Substitutions in a nanobody designed against ribosome hibernation promoting factor

The most distinctive residue of this site on ribosome hibernation promoting factor is a helical aspartate, which the starting nanobody rings with hydrogen bonds from CDR2. However plausible they look, all structures and binding effects here are computed, not measured.

Target: MQFQLSGQQIEVTPALRDHATAKLDRLTRLDEKLISLAIVLSVDKLRQRAEGTLGVIGATLHAEATEADMYASIDVLFDKLVNQLRKHREKVSDKHQQEAREARQYG

Starting nanobody: QVQLVESGGGLVRTGGSLRLSCAASGSIDDDYLRKWYRQAPGLQREWIATITSSGNTLYASSVEGRFTGSRENEETVYLYLNNLEPEDTAVYYCEVYNYKTGESYWGQGTQVTVSS

The predicted pose of the binder on its target:
């Protein structure tokens, strides 16, 4: 999976980059067919925002998190993306099972 | 504890390609990132790519689209250098970095020289 990490009016330090990059494997362990992830970090007053766009085959998943600490925002963002990816995989799996049952019904 | 060897550097013409290799020996687990850097004469060392244990990649904007990192296995990663320009002339270094402890190991570097 290709990863992009950027900051809006904030510096993406090596520590922030390494923290976010290390979390990528949580997603690829669930699905090896992931295309891309783009994360934008920003600060609004005292709030630390992390926003992510996850590209998968046939869909785009979106999540964001805002905490007092950017490392926490990144952690919560990945928790949300993992949950959305798991739900997406279940939805796709259920559709394939339904299609197989329907195919046997008509065959 | 972890030993690294970079290889695959050399002299190439502008527009050429090279494959760099970084082989690590020792105990390597999921807590380590494999990172590529380069240092041109008279400049500071520049981070250029990171490769996770699962093979996820992140690139510096200066090399994105031209350089590609990949993982062969737990020990070996590659950096493919394409469309090389004279400005890419540098010593290229590999780092094994434990993101939980901050522990870091470096190789000796491999020279890449791009001629006009």
């Amino acid at each position: 999976m290709q990863f992009q990490l950027s900051g809006q009016q904030i510096e993406v330090t090596p520590a922030l980059r390494d923290h976010a990059t290390a979390k990528l494997d949580r997603l690829t362990r669930l699905d090896e067919k992931l295309i891309s992830l783009a994360i934008v970090l920003s600060v609004d007053k005292l709030r630390q925002r992390a926003e992510g766009t996850l590209g998968v085959i046939g869909a785009t998943l979106h999540a964001e998190a805002t905490e007092a600490d950017m490392y926490a925002s990144i952690d919560v963002l990945f928790d949300k993306l993992v949950n959305q990816l798991r739900k997406h995989r279940e939805k796709v799996s259920d559709k394939h099972q339904q299609e197989a049952r329907e195919a046997r019904q008509y065959g | 504890q972890v030993q690294l060897v970079e290889s695959g550097g050399g002299l190439v013409r502008t527009g050429g390609s090279l494959r760099l290799s970084c082989a690590a020996s020792g105990s390597i687990d999921d807590d380590y990132l494999r990172k590529w850097y380069r240092q041109a004469p008279g400049l500071q060392r520049e981070w250029i790519a990171t490769i996770t244990s699962s093979g996820n990649t992140l690139y510096a904007s200066s090399v994105e689209g031209r350089f590609t990192g990949s993982r062969e296995n737990e020990e070996t990663v590659y950096l493919y250098l394409n469309n090389l320009e004279p400005e890419d002339t540098a010593v290229y270094y590999c780092e094994v970095y434990n993101y939980k402890t901050g522990e870091s190991y470096w190789g000796q570097g491999t020279q890449v020289t791009v001629s006009s």

Numbering is sequential along each chain, with no antibody scheme. The aspartate is target D25, on a helix that also presents R17, D18, T21, A22, L24 and T28, beside a strand carrying F3, Q4 and L5. Substitutions are always in the binder, and each step is made on, and compared with, the working design, meaning the best so far.

Step 1 is K35R/T57Y/Y59N. K35 forms a salt bridge with target D18, T57 pairs backbone to backbone with target F3, and Y59 has no lasting contact. In this model, the binder appears no better or worse, so the starting design stays. R35 keeps the bridge but nears positively charged target R17, while Y57 extends the pairing to target M1 and rests against Q2. Gains and losses may cancel.

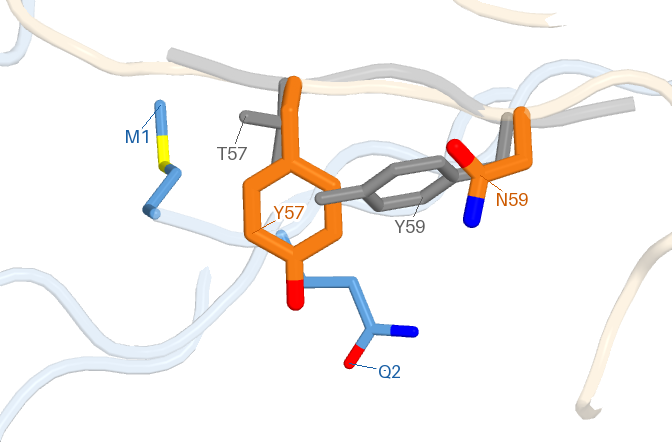
T57Y and Y59N near target M1 and Q2, with old side chains gray, new ones orange and target residues blue. Only one of the repeated predictions is pictured each time, with dashes for its possible hydrogen bonds; the discussion ignores those that don't recur across predictions.

Step 2 is N56I/Y97W/Y99R. N56 lies against target L24 and T28 and hydrogen-bonds to D25 and T28, while the tyrosines touch target D18 and A22, respectively. The modeled complex suggests much looser binding. No reliable pose emerges, and although isoleucine cannot replace the amide's hydrogen bonds, any of the substitutions could contribute.

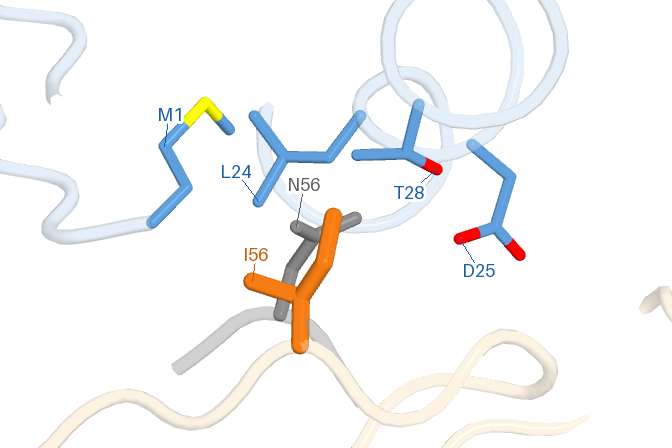
N56I with target M1, L24, D25 and T28.

Step 3 is T50A/S54P/L58F. T50 touches target T21, S54 hydrogen-bonds to target D25, and L58 sits against target F3 and R17. The set is predicted to weaken binding greatly. The binder's placement becomes uncertain, perhaps because proline constrains the loop or phenylalanine crowds the interface.

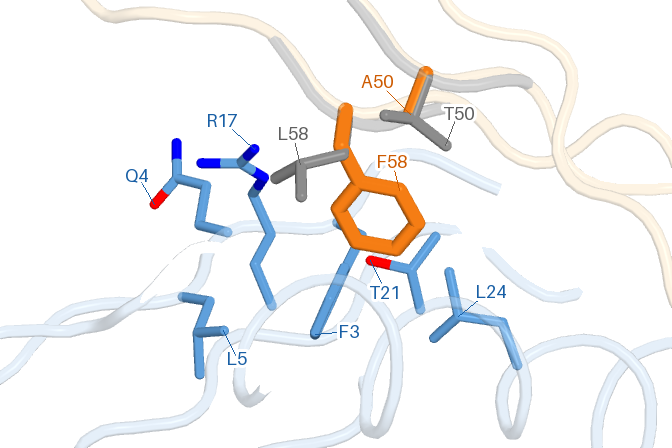
L58F and T50A overlaid on the earlier pose, near target F3, R17 and T21.

Step 4 is G102H, at a CDR3 position with no sustained target contact. In this model, the binder appears better at binding, and this becomes the working design. H102 makes no sustained contact either. Binder S54 now touches target T28, but that hardly explains how the histidine helps.

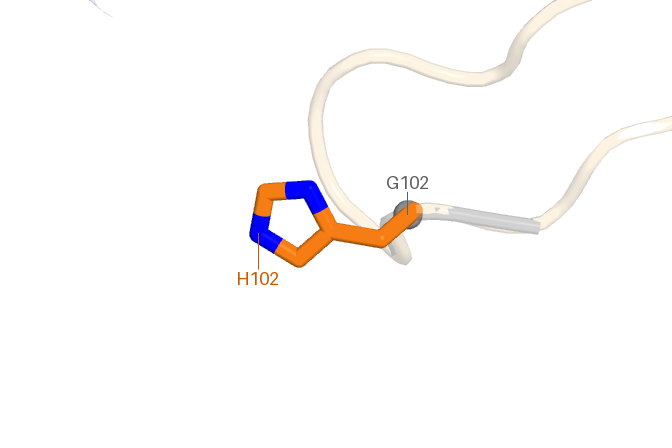
G102H, with no target residue near enough to draw.

Step 5 is T57V. In the working design, the T57 backbone pairs with target M1 and F3. The modeled complex suggests looser binding, so threonine stays. V57 loses the pairing and binder N56 loses a hydrogen bond to target M1. These losses probably outweigh new bonds from binder S53 and S54 to target R29.

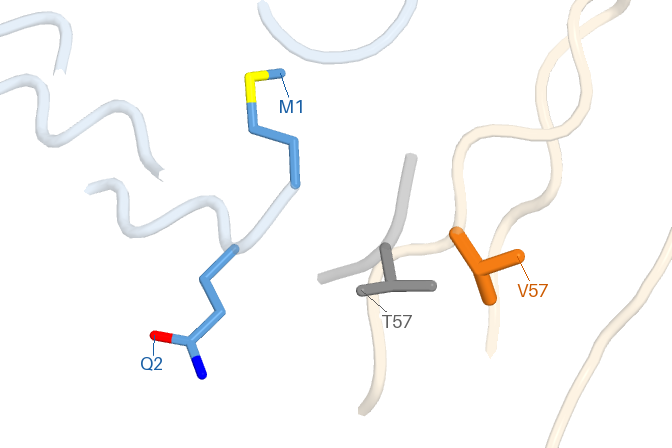
T57V with target M1 and Q2.

Step 6 is T101K, where the threonine has no regular partner on the target. It is predicted to have essentially no effect and is not kept. The lysine finds no partner either, which probably explains the indifference.

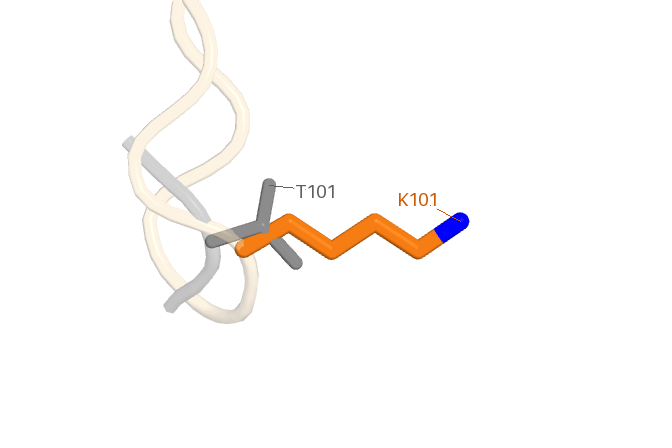
T101K, with no target residue within drawing range.

Step 7 is N56L. The asparagine touches target L24 and hydrogen-bonds to target D25, T28 and the M1 backbone. In this model, leucine appears to leave the binder worse at binding. It still touches target L24, but the hydrogen bonds vanish, along with the backbone pairing of binder T57 and the contact of binder W47 with target R17. Since the side chains are similar in size, the polar amide is probably what matters.

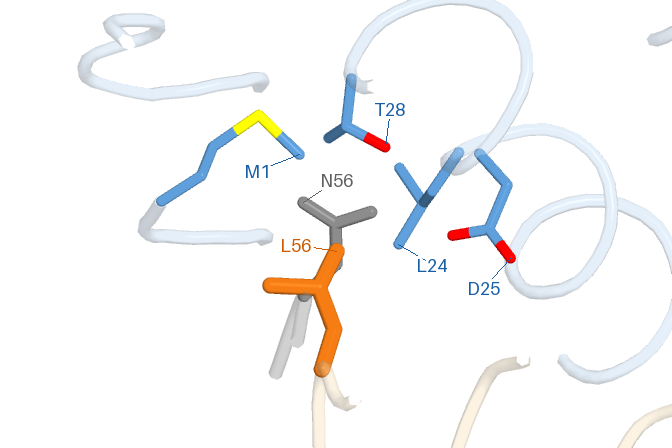
N56L with target M1, L24, D25 and T28.

Step 8 is L33I/T52N/L58Y. L33 rests on target D18 and A22, T52 touches target T21 and hydrogen-bonds to D25, and L58 meets target F3 and R17. The modeled complex suggests far looser binding. No dependable arrangement is found, which hints that this surface is sensitive to shape even when the chemistry changes modestly.

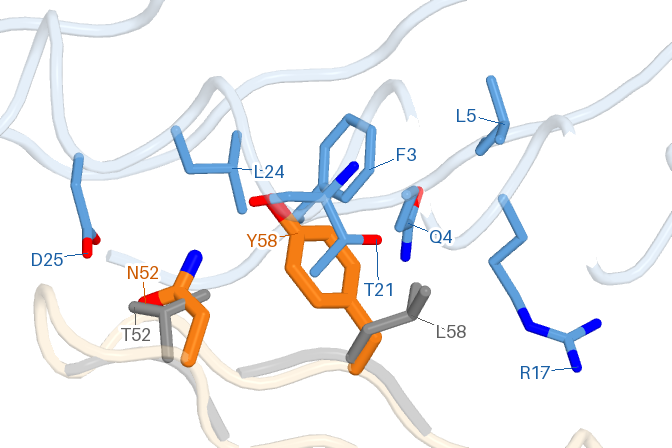
L58Y and T52N overlaid on the earlier pose, near target F3, R17, T21 and D25.

Step 9 is D31Y/Y32Q/S54G. Neither CDR1 residue has a persistent contact, while S54 lies against target D25 and T28 and bonds to D25 through backbone and hydroxyl. The set is predicted to improve binding and joins G102H in the working design. G54 keeps only the backbone bond, Y31 and Q32 stay off the target, and binder D30 loses its salt bridge to target R29. The contacts do not explain the gain.

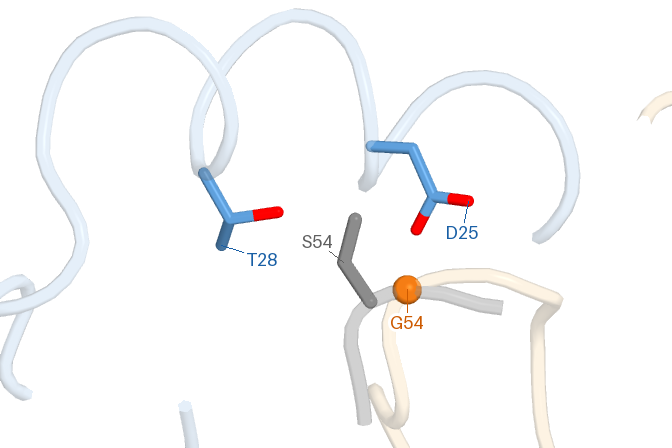
S54G with target D25 and T28.

Step 10 is L33I/N56G/L58I. L33 covers target D18 and A22, N56 engages target L24, D25 and T28, and L58 meets target F3 and R17. In this model, the binder appears far worse at binding. It has no trustworthy pose. Losing the amide is a likely contributor, and isoleucine, which branches nearer the backbone, may fit the leucine sites poorly.

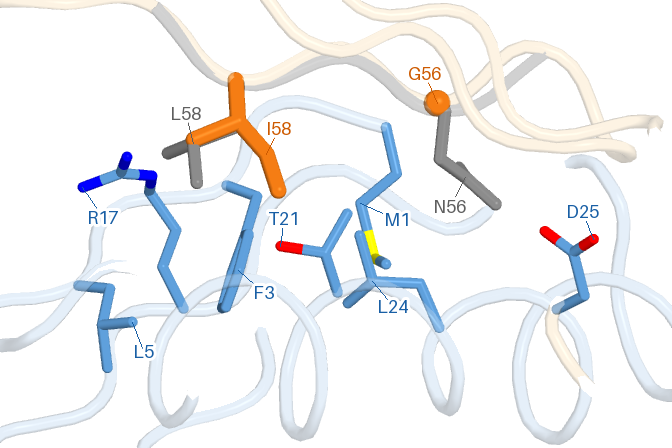
L58I and N56G overlaid on the earlier pose, near target F3, R17, L24 and D25.

Step 11 is D30S/L58I/Y99R. D30 now has no stable partner, L58 lies against target F3 and R17, and Y99 against target A22. The modeled complex suggests much looser binding. The binder cannot be placed with confidence. L58I and Y99R are the likelier causes because they alter contacting residues, but neither is isolated.

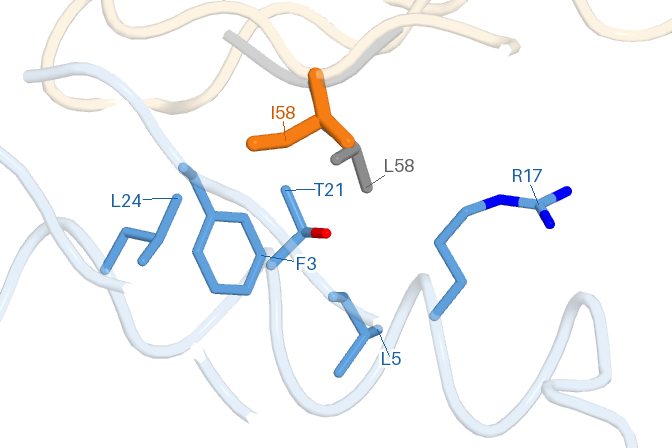
L58I overlaid on the earlier pose, near target F3, L5 and R17.

Step 12 is T57V again, with T57 now only grazing target M1 and F3. It is predicted to leave binding about the same and is not kept. V57 just brushes target F3. The earlier penalty probably depended on backbone pairing that this working design already lacks.

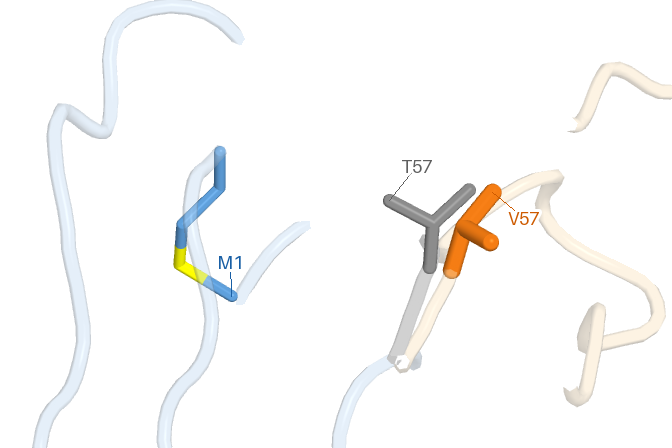
T57V with target M1.

Step 13 is G54S, where glycine offers target D25 a backbone hydrogen bond. In this model, the binder appears no better or worse, so glycine stays. Serine regains its hydroxyl bond and its contact with target D25 and T28, while binder T52 loses touch with target T21. This suggests that the gain in step 9 owes more to D31Y/Y32Q than to glycine.

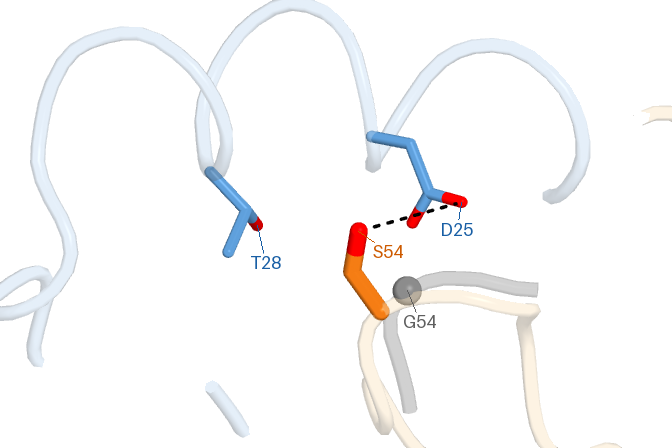
G54S with target D25 and T28.

Step 14 is T50Y/G54D/L58A. T50 touches target T21, the G54 backbone bonds to target D25, and L58 meets target F3 and R17. The modeled complex suggests far looser binding. No convincing pose remains. Crowding by tyrosine, repulsion between aspartates and a gap left by alanine are all plausible causes.

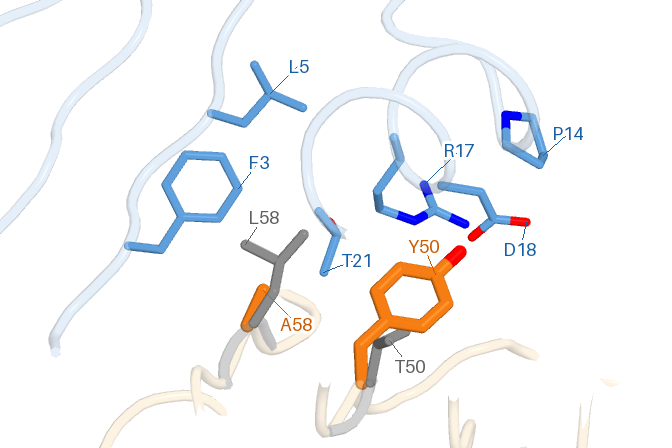
T50Y and L58A overlaid on the earlier pose, near target F3, R17, D18 and T21.

Step 15 is L33D/N56R/Y97F. L33 rests on target D18 and A22, N56 engages target L24, D25 and T28, and Y97 only skims target D18. The set is predicted to weaken binding greatly. The geometry is unresolved, but placing a negative charge beside target D18 and swapping the compact amide for arginine could both hurt.

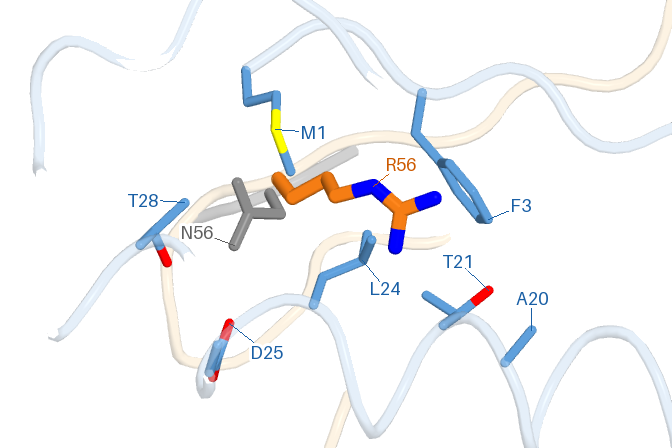
N56R overlaid on the earlier pose, near target L24, D25 and T28.

Step 16 is K35H, at the salt bridge with target D18. In this model, it appears to leave the binder worse at binding. Histidine makes a hydrogen bond to target D18 instead. Being shorter and mostly neutral, it probably cannot match lysine's attraction to the carboxylate.

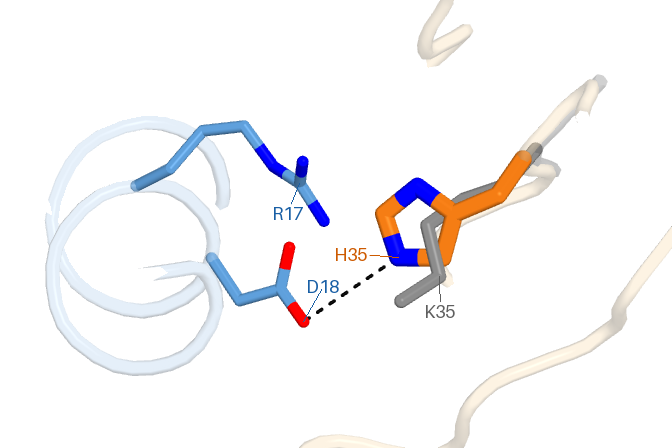
K35H with target R17 and D18.

Step 17 is S53E/Y97W/Y99T. S53 grazes target D25, Y97 grazes target D18, and Y99 lies against target A22. The modeled complex suggests much looser binding. W97 gains a hydrogen bond to target D18, but T99 scarcely reaches target A22 and E53 sits at the edge of target D25. Lost packing and charge repulsion may outweigh the new bond.

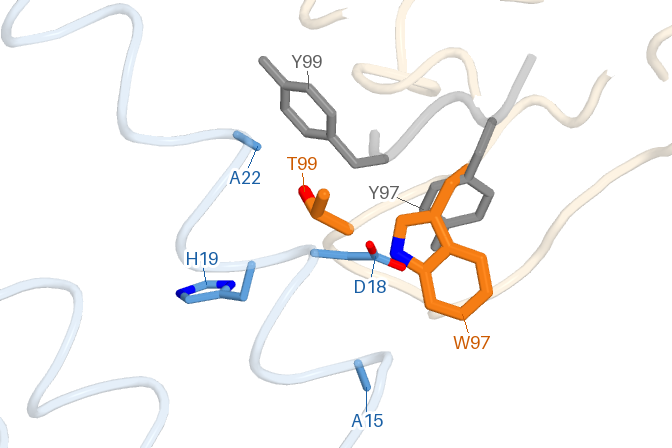
Y97W and Y99T with target A15, D18, H19 and A22.

Step 18 is Y99M, replacing the ring that rests on target A22. It is predicted to have essentially no effect, so tyrosine stays. M99 leans on target D18 instead, and binder S53 gains a hydrogen bond to target D25, which together may compensate.

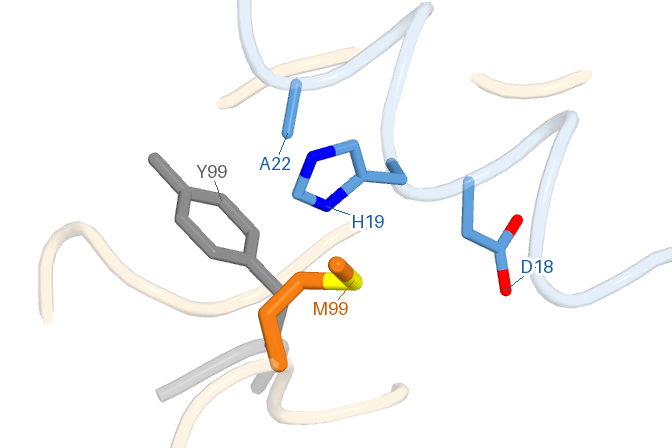
Y99M with target D18, H19 and A22.

The best design overall comes from step 9 and carries D31Y/Y32Q/S54G/G102H. It is predicted to bind far better than the start, with moderate confidence in the modeled interface.

Final nanobody: QVQLVESGGGLVRTGGSLRLSCAASGSIDDYQLRKWYRQAPGLQREWIATITSGGNTLYASSVEGRFTGSRENEETVYLYLNNLEPEDTAVYYCEVYNYKTHESYWGQGTQVTVSS

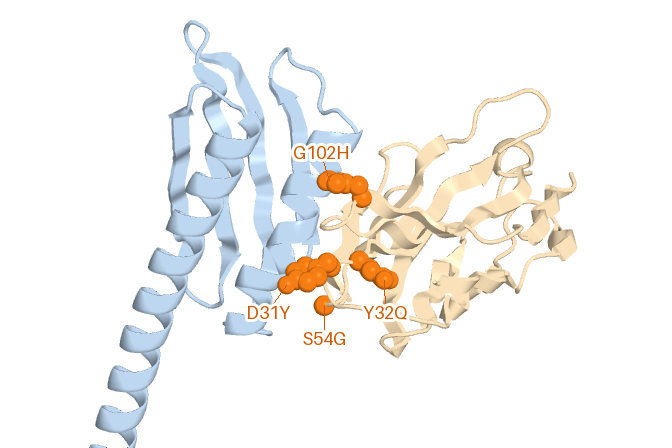
The whole final complex, target pale blue and binder pale orange, with side chains that differ from the start as orange spheres.

The predictions favor a binder that satisfies both of the site's aspartates. Target D18 prefers a positive charge at binder position 35, where lysine outdoes histidine. Target D25 suits compact polar partners: the binder's T52 hydroxyl, the backbone of glycine or serine at 54, and the N56 amide, which also bonds to target T28. Around these, binder L33 and Y99 cover target A22, T50 meets target T21, L58 sits against target F3 and R17, and framework W47 and E64 reach target R17 and Q4, respectively. Methionine is tolerated at 99.

The predictions disfavor a hydrophobic residue at 56, and valine at 57 when that backbone pairs with the target. Replacing L58 or adding acids near the target's aspartates also looks risky, though that evidence comes only from combined substitutions. The favored course is to preserve this contacting core and vary loop positions outside it, such as 31, 32 and 102.